User: A tyrosine in a loop is the only aromatic residue at this site on dynein light chain from Digenea. How does the starting nanobody meet it and its surroundings?

Target: MTLNRAVVENYDMPNEMQEDAVRMAIDAVQRYSVPKDIAAHLKREFDKKYEPAWHCVVGREFGSCVMHESERFIYFYLDGKAFMLYRCGQ

Starting nanobody: QLQLVESGGGLVQAGGSLRLSCTASGSASYMGWFRQGPGKEREFVAYISWSGLIAYYADSVKGRFTISRDNAKNTLYLQMNSLKSEDTAVYYCAASKDILKSPEVWGKGTRVTVSS

Predicted complex (target, then binder):
Amino acid sequence: MTLNRAVVENYDMPNEMQEDAVRMAIDAVQRYSVPKDIAAHLKREFDKKYEPAWHCVVGREFGSCVMHESERFIYFYLDGKAFMLYRCGQ
Amino acid sequence: QLQLVESGGGLVQAGGSLRLSCTASGSASYMGWFRQGPGKEREFVAYISWSGLIAYYADSVKGRFTISRDNAKNTLYLQMNSLKSEDTAVYYCAASKDILKSPEVWGKGTRVTVSS
């Protein structure tokens, strides 16, 4: 049994949506190894379920400052990677 | 009535480790740990979701403390490593329906003392 746990650093997002973000991120890291492809997968899945326009950044360590819609932002660590996922614009 | 009982507190030297347990009389959506140091207000330490997939930590304990749960045993754990004197507090187990809202149920607490 693999213990895959995300540590959320900062969020403005409903609980169930946070669970979706983490589950989809786990799936993405199992499917892809390149950070760009991981981010693209997560962004596309969120656009499908929660409507565009989502944005995703994946990397080891980065600073960020973005605007996001209310209740549409999460920043978490999973599997040694930082994930930033948010909705802004159309 | 959901009841929470903490255990595992004690005296430990700075740099040491300690593992707290909290047994619940039933299931709860979110469970977590809070602590209250001498002369201080109670503060958030860590929360974990029912699924166990998501954890949240106070900045002061990140990288040193690990929260986990075993839903088959209705038990919550807090592994505390690299303990510092400022970690001295009564640690409370708590349960709630939302991650950061006021917890609805509290345990009686277990005392942790970190000496140098």

Reply: Every structure here, like every gain, loss or unchanged result, is estimated by computation rather than measured. Numbering is sequential along each chain, not by an antibody scheme.

That tyrosine is target Tyr11, and binder Tyr56 and Leu100 rest against it. The backbones of binder Leu53 and Ala55 pair with a target strand at Ala6 and Val8, while binder Ile54 fits between that strand and a helix. On the helix, target Glu19 accepts hydrogen bonds from binder Ser49 and Ser51.

User: What do the binder substitutions Ile99Val and Leu100Arg do in the first trial?

Reply: They are expected to make a stronger binder. Ile99 lies against target Asn15, whereas the smaller valine meets target Tyr11 and forms a backbone hydrogen bond with it. Arg100 keeps leucine's contact with that ring and adds a salt bridge to target Glu71. Either substitution could supply the gain, and both enter the parent sequence, the best design so far and the basis for the next trial.

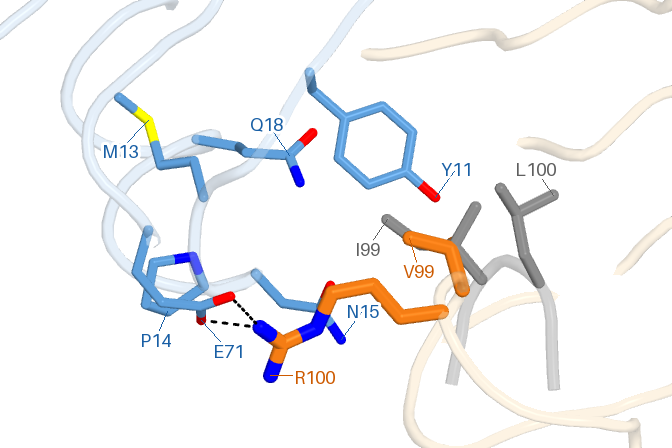
Ile99Val and Leu100Arg are shown with old side chains in gray, new ones in orange and target residues, including Tyr11, Asn15 and Glu71, in blue. Only one of the repeated predictions is pictured each time, with dashes for its possible hydrogen bonds; the text counts only contacts that most of the models share.

User: How about Ser49Tyr with Asp98Asn?

Reply: This variant is expected to be a much weaker binder. Position 49 gives up its hydrogen bond to target Glu19, instead leaning on that residue and bonding to target Asn15. Position 98 hydrogen-bonds to Asn15 as either aspartate or asparagine, so the bulky tyrosine seems the likelier cause.

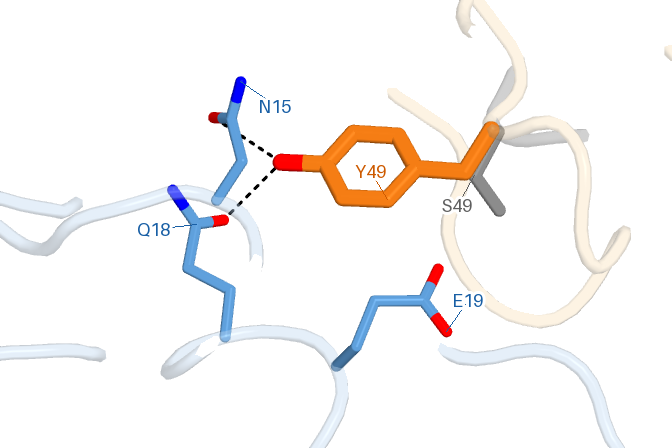
Ser49Tyr is shown beside target Asn15, Gln18 and Glu19.

User: And Tyr30Thr with Ala55Leu?

Reply: The pair is expected to help. Leu55 preserves alanine's backbone bonds to the target strand and its contact with Arg5, and also reaches target Val7. Thr30 largely loses tyrosine's contact with target Asn15. Elsewhere, binder Ile48 and Lys62 stop packing against target Arg5 and Glu9, respectively, and binder Asp98 loses its bond to Asn15. Better nonpolar coverage of the strand may outweigh these losses. Both substitutions are carried forward.

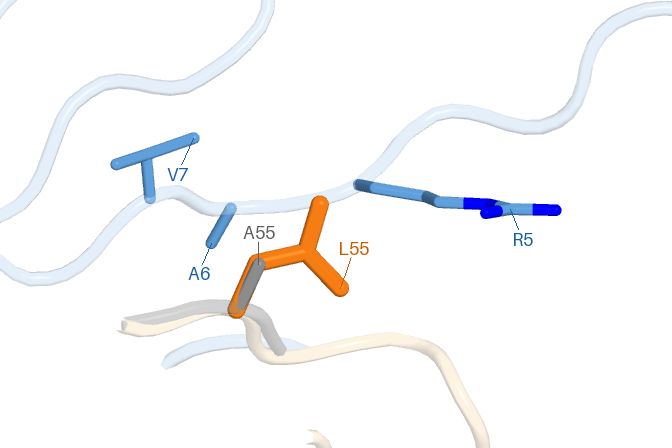
Ala55Leu appears alongside target Arg5, Ala6 and Val7.

User: What happens with Val99Asp and Arg100Ile?

Reply: They are expected to hurt. Asp99 lacks valine's backbone bond and close fit to target Tyr11, while Ile100 only grazes the ring and cannot form the salt bridge to target Glu71. Binder Lys101 now meets Tyr11 and binder Asp98 gains a backbone bond to target Asn15, but these apparently do not compensate.

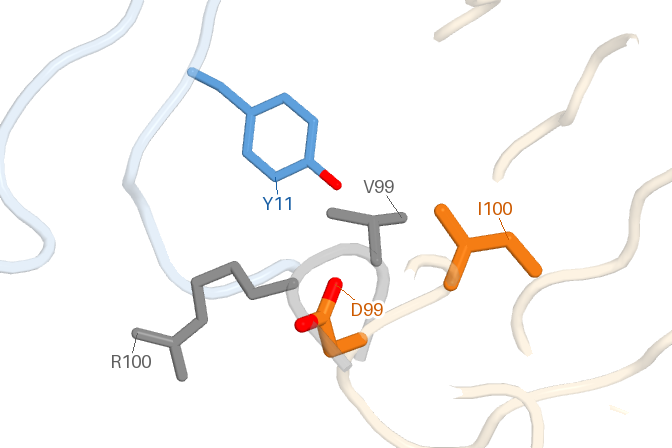
Val99Asp and Arg100Ile are shown near target Tyr11, with the old binder overlaid on the new pose.

User: What about Ser49Arg and Tyr56Leu?

Reply: A much weaker binder is expected. Arg49 bonds to target Asn15 and Gln18 in place of Glu19, so the opposite charges yield no salt bridge. Leu56 still touches target Val8 and Tyr11 but has no hydroxyl for tyrosine's bond to Gln18. Binder Arg100 also comes away from Tyr11. Either substitution could be responsible.

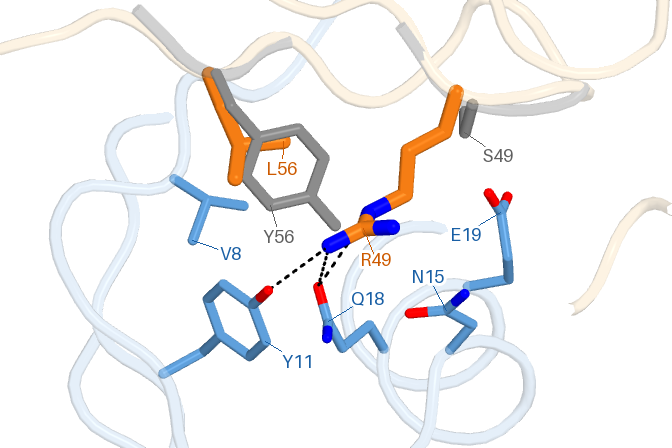
Ser49Arg and Tyr56Leu appear among target Val8, Tyr11, Asn15, Gln18 and Glu19.

User: How do Leu53Lys and Leu55Ile fare?

Reply: They are expected to hurt badly. The backbone bonds to the target strand survive, but position 53 loses its contact with target Arg23, and position 55 loses target Arg5 while keeping Val7. Lysine brings a positive charge toward an arginine, and isoleucine branches closer to the backbone than leucine, so both charge and shape may contribute.

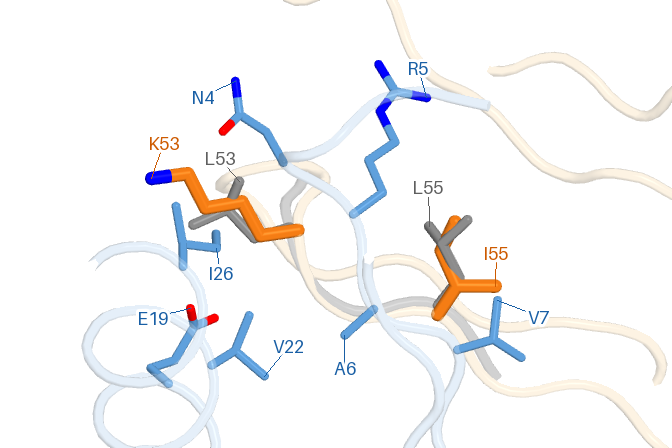
Leu53Lys and Leu55Ile are drawn with target residues including Arg5, Ala6, Val7 and Val22.

User: What is the effect of Ser51Gly with Arg100Tyr?

Reply: The result is expected to be a far weaker binder. Glycine has no hydroxyl to offer target Glu19. Tyr100 stays against target Tyr11 but gives up the salt bridge to target Glu71, which binder Lys101 takes over. That replacement hints that the missing serine bond matters, although the trial does not separate the two.

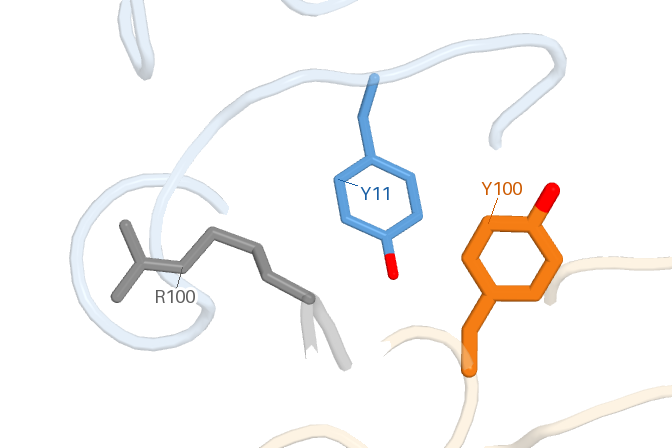
Arg100Tyr is shown beside target Tyr11, with the old binder superimposed on the new pose.

User: And Asp98Tyr together with Val99Phe?

Reply: These are expected to hurt considerably. Position 98 only skims target Asn15 before and after. Phe99 loses valine's backbone bond and packing with target Tyr11, and merely brushes target Asn15 and Glu16. The large rings may keep this binder loop from settling against the target.

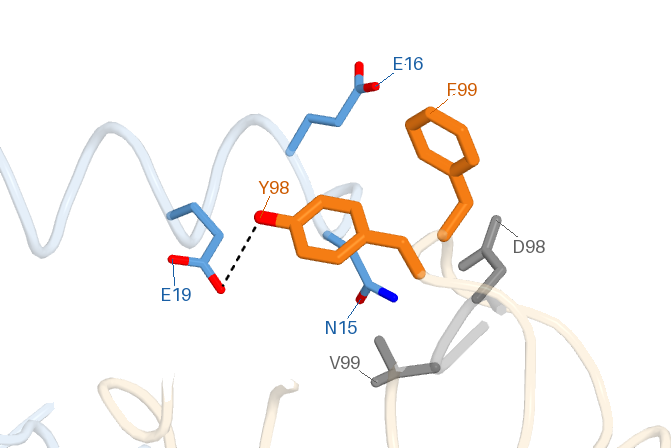
Asp98Tyr and Val99Phe appear near target Asn15, Glu16 and Glu19, with the old binder laid over the new pose.

User: What comes of Leu53Ala and Ile54Leu?

Reply: This design is expected to be a much weaker binder. Ala53 keeps the backbone bond to target Ala6 but falls short of target Arg23. Leu54 retains isoleucine's contacts with target Val8, Gln18 and Val22, though not Glu19. Both positions lose some contact with the helix, which plausibly explains the drop.

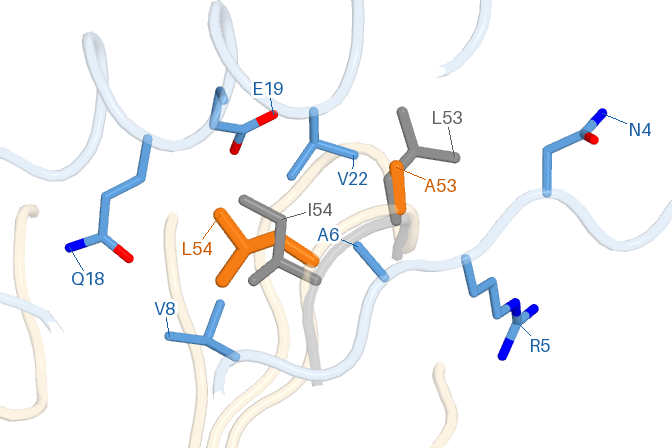
Leu53Ala and Ile54Leu are shown with target residues including Ala6, Val8, Gln18, Glu19 and Val22.

User: How does Tyr56Leu do when paired with Asp98Thr?

Reply: That pairing is expected to hurt greatly. Leu56 holds on to target Val8 but loses both the Tyr11 contact and the Gln18 hydrogen bond. Thr98 makes no lasting contact, where aspartate makes hardly any. With both Tyr56Leu trials faring poorly, the site seems to favor a ring tipped with a hydroxyl.

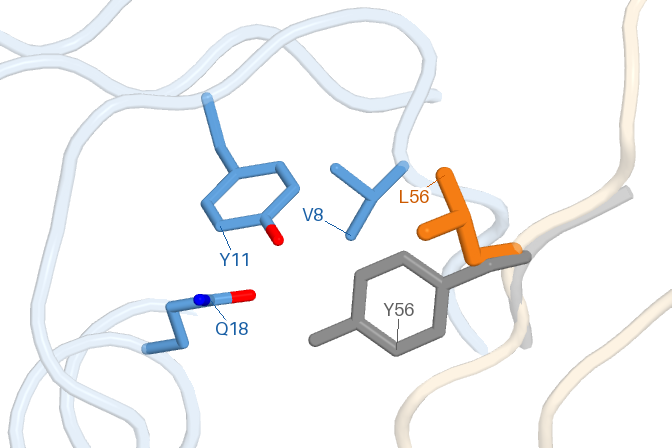
Tyr56Leu is drawn with target Val8, Tyr11 and Gln18.

User: What about Ser51Pro and Leu53Asp?

Reply: A weaker binder is expected. Asp53 keeps the backbone bond to target Ala6 and trades packing against target Arg23 for a salt bridge. Binder Trp50 gains a backbone bond to Arg23, and packing against target Gln18 passes from binder Ile54 to Tyr56. However, proline cannot donate a hydrogen bond to target Glu19, and binder Ser49 loses its own. Stripping that carboxylate of both serines probably costs more than the new contacts return.

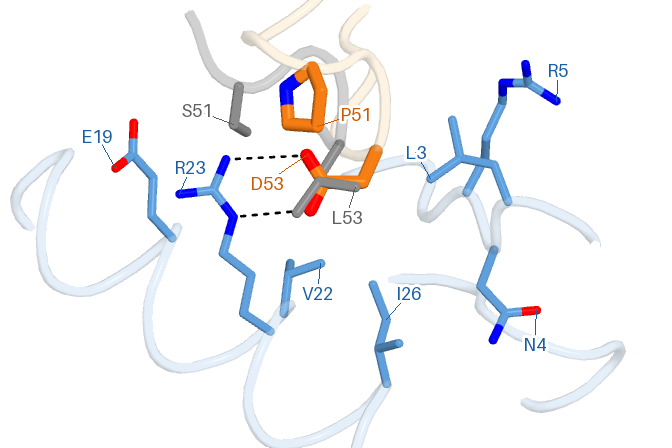
Ser51Pro and Leu53Asp appear with target residues including Leu3, Glu19 and Arg23.

User: And Leu53Ala with Asp98Asn?

Reply: They are expected to hurt severely. In the parent sequence, Leu53 engages target Ala6 and Arg23, while Asp98 scarcely reaches target Asn15. The variant cannot be placed reliably on the target, so there are no new contacts to explain the result.

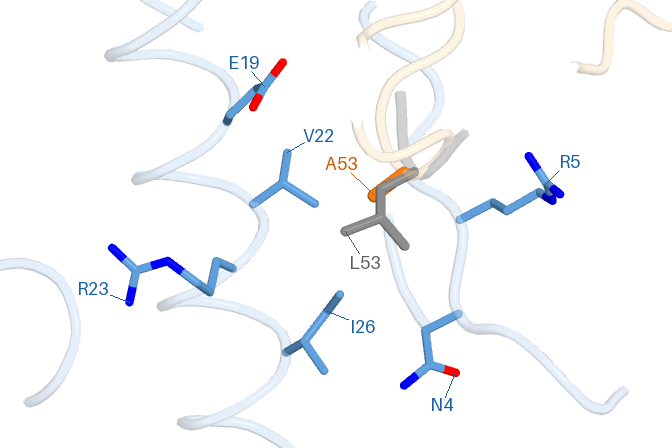
Leu53Ala is shown with target residues including Glu19, Val22 and Arg23.

User: What do Leu53Val and Arg100Tyr give?

Reply: They are expected to give a far weaker binder. Val53 keeps the backbone bond to target Ala6 but touches Val22 instead of Arg23. Tyr100 retains target Tyr11 without the salt bridge to Glu71. Binder Tyr47 and Asp98 pick up contacts with Tyr11, and binder Tyr56 with target Glu9, yet these seem poor replacements for leucine's reach and arginine's charge.

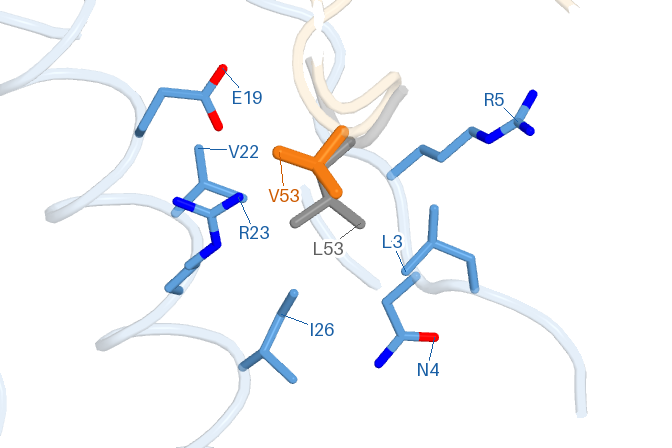
Leu53Val appears near target Glu19, Val22, Arg23 and Ile26.

User: How about Leu53Trp with Ile54Lys?

Reply: This combination is expected to hurt a great deal. No trustworthy arrangement of the complex emerges, so any explanation is tentative. Tryptophan may be too large for leucine's place beside target Arg23, and lysine would put a charge where isoleucine nestles against target Val8 and Val22.

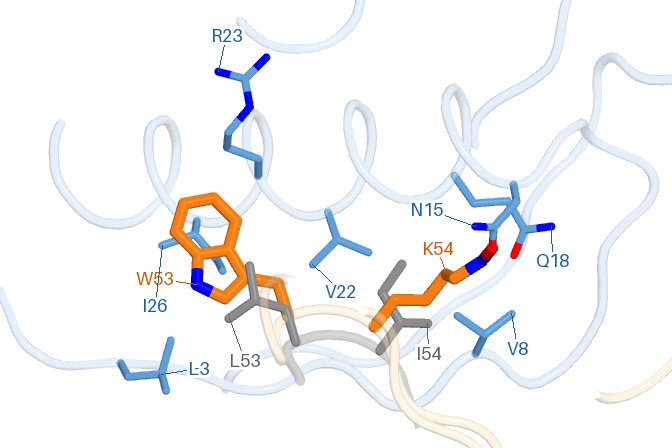
Leu53Trp and Ile54Lys are drawn with target residues including Val8, Gln18, Val22 and Arg23.

User: What happens with Ile54Leu and Ser96Thr?

Reply: This variant is expected to be a stronger binder. Leu54 meets target Val8, Gln18, Glu19 and Val22, just as isoleucine does, and position 96 has no persistent target contact either way. The contacts therefore do not explain the gain. The result does suggest that Leu53Ala is the main liability in its earlier pairing with Ile54Leu. Leu54 and Thr96 both join the parent sequence.

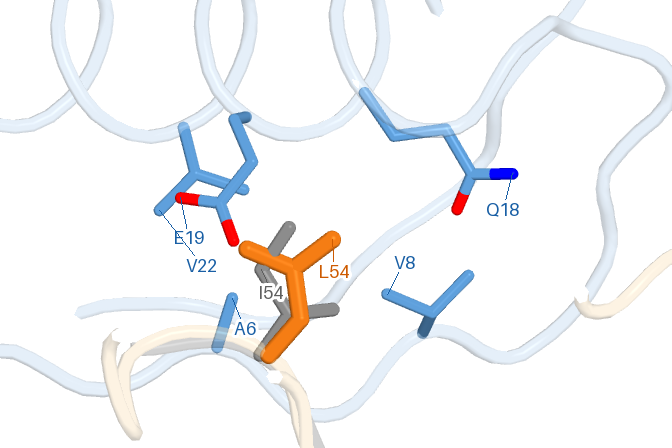
Ile54Leu is shown among target Ala6, Val8, Gln18, Glu19 and Val22.

User: And Ser49Tyr with Ser51Arg?

Reply: A much weaker binder is expected. Tyr49 manages a hydrogen bond to target Glu19 here and lies against both it and Asn15. Arg51, however, loses serine's bond to Glu19 and finds no stable partner, and binder Leu53 leaves target Arg23. The larger side chains may crowd the loop away from the helix.

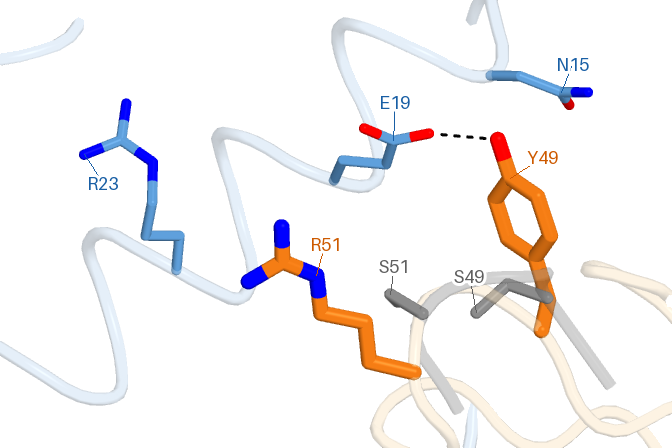
Ser49Tyr and Ser51Arg appear beside target Asn15, Glu19 and Arg23.

User: What is the effect of Ser49Asn and Leu53Ile?

Reply: Binding is expected to stay about the same. Asn49 loses the hydrogen bond to target Glu19, and binder Leu54 slips off target Val8. Ile53 keeps leucine's contacts with target Ala6 and Arg23 while adding Glu19 and Val22, so gains and losses may cancel. The parent sequence is unchanged.

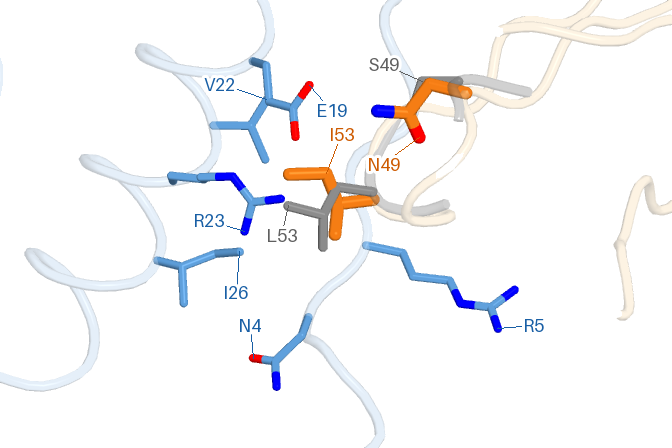
Ser49Asn and Leu53Ile are shown with target residues including Glu19, Val22 and Arg23.

User: Which design ranks highest overall, and what does this target want from a binder?

Reply: The best carries Tyr30Thr, Ile54Leu, Ala55Leu, Ser96Thr, Ile99Val and Leu100Arg. It is expected to be a much stronger binder than the start, and its interface is predicted with confidence.

Final nanobody: QLQLVESGGGLVQAGGSLRLSCTASGSASTMGWFRQGPGKEREFVAYISWSGLLLYYADSVKGRFTISRDNAKNTLYLQMNSLKSEDTAVYYCAATKDVRKSPEVWGKGTRVTVSS

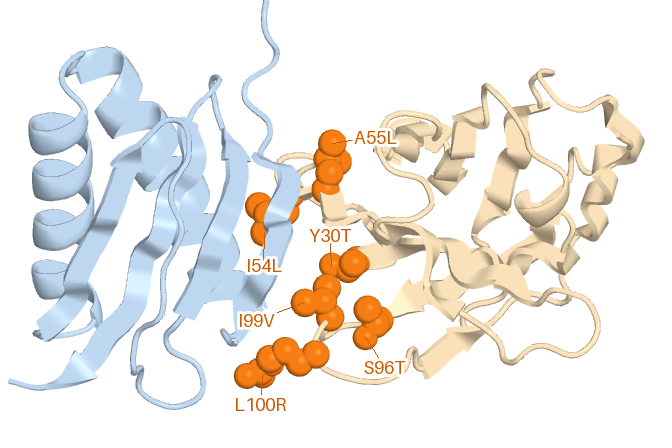
The whole final complex shows the target in pale blue and the binder in pale orange, with side chains that differ from the start as orange spheres.

Because the substitutions come in pairs, preferences at single positions are inferences. The predictions favor a nonpolar stretch at binder positions 53 to 55 whose backbone pairs with target Ala6 and Val8. Leucine suits all three, reaching target Arg23 from 53, Val8 and the helix from 54, and Arg5 from 55. Isoleucine also appears tolerable at 53.

Around that stretch, they favor small hydrogen-bond donors, binder Ser49 and Ser51, facing target Glu19, and binder Tyr56 spanning target Val8, Tyr11 and Gln18. Target Tyr11 is best served by a compact binder Val99 and by Arg100, which also touches target Met13 and pairs with Glu71. Binder Lys62 supplies another salt bridge, to target Glu9.

On the binder, the predictions disfavor bulky residues at 49, replacing Ser51 or Tyr56, short, charged or very large residues at 53, lysine at 54, aspartate or phenylalanine at 99, and removing the positive charge at 100.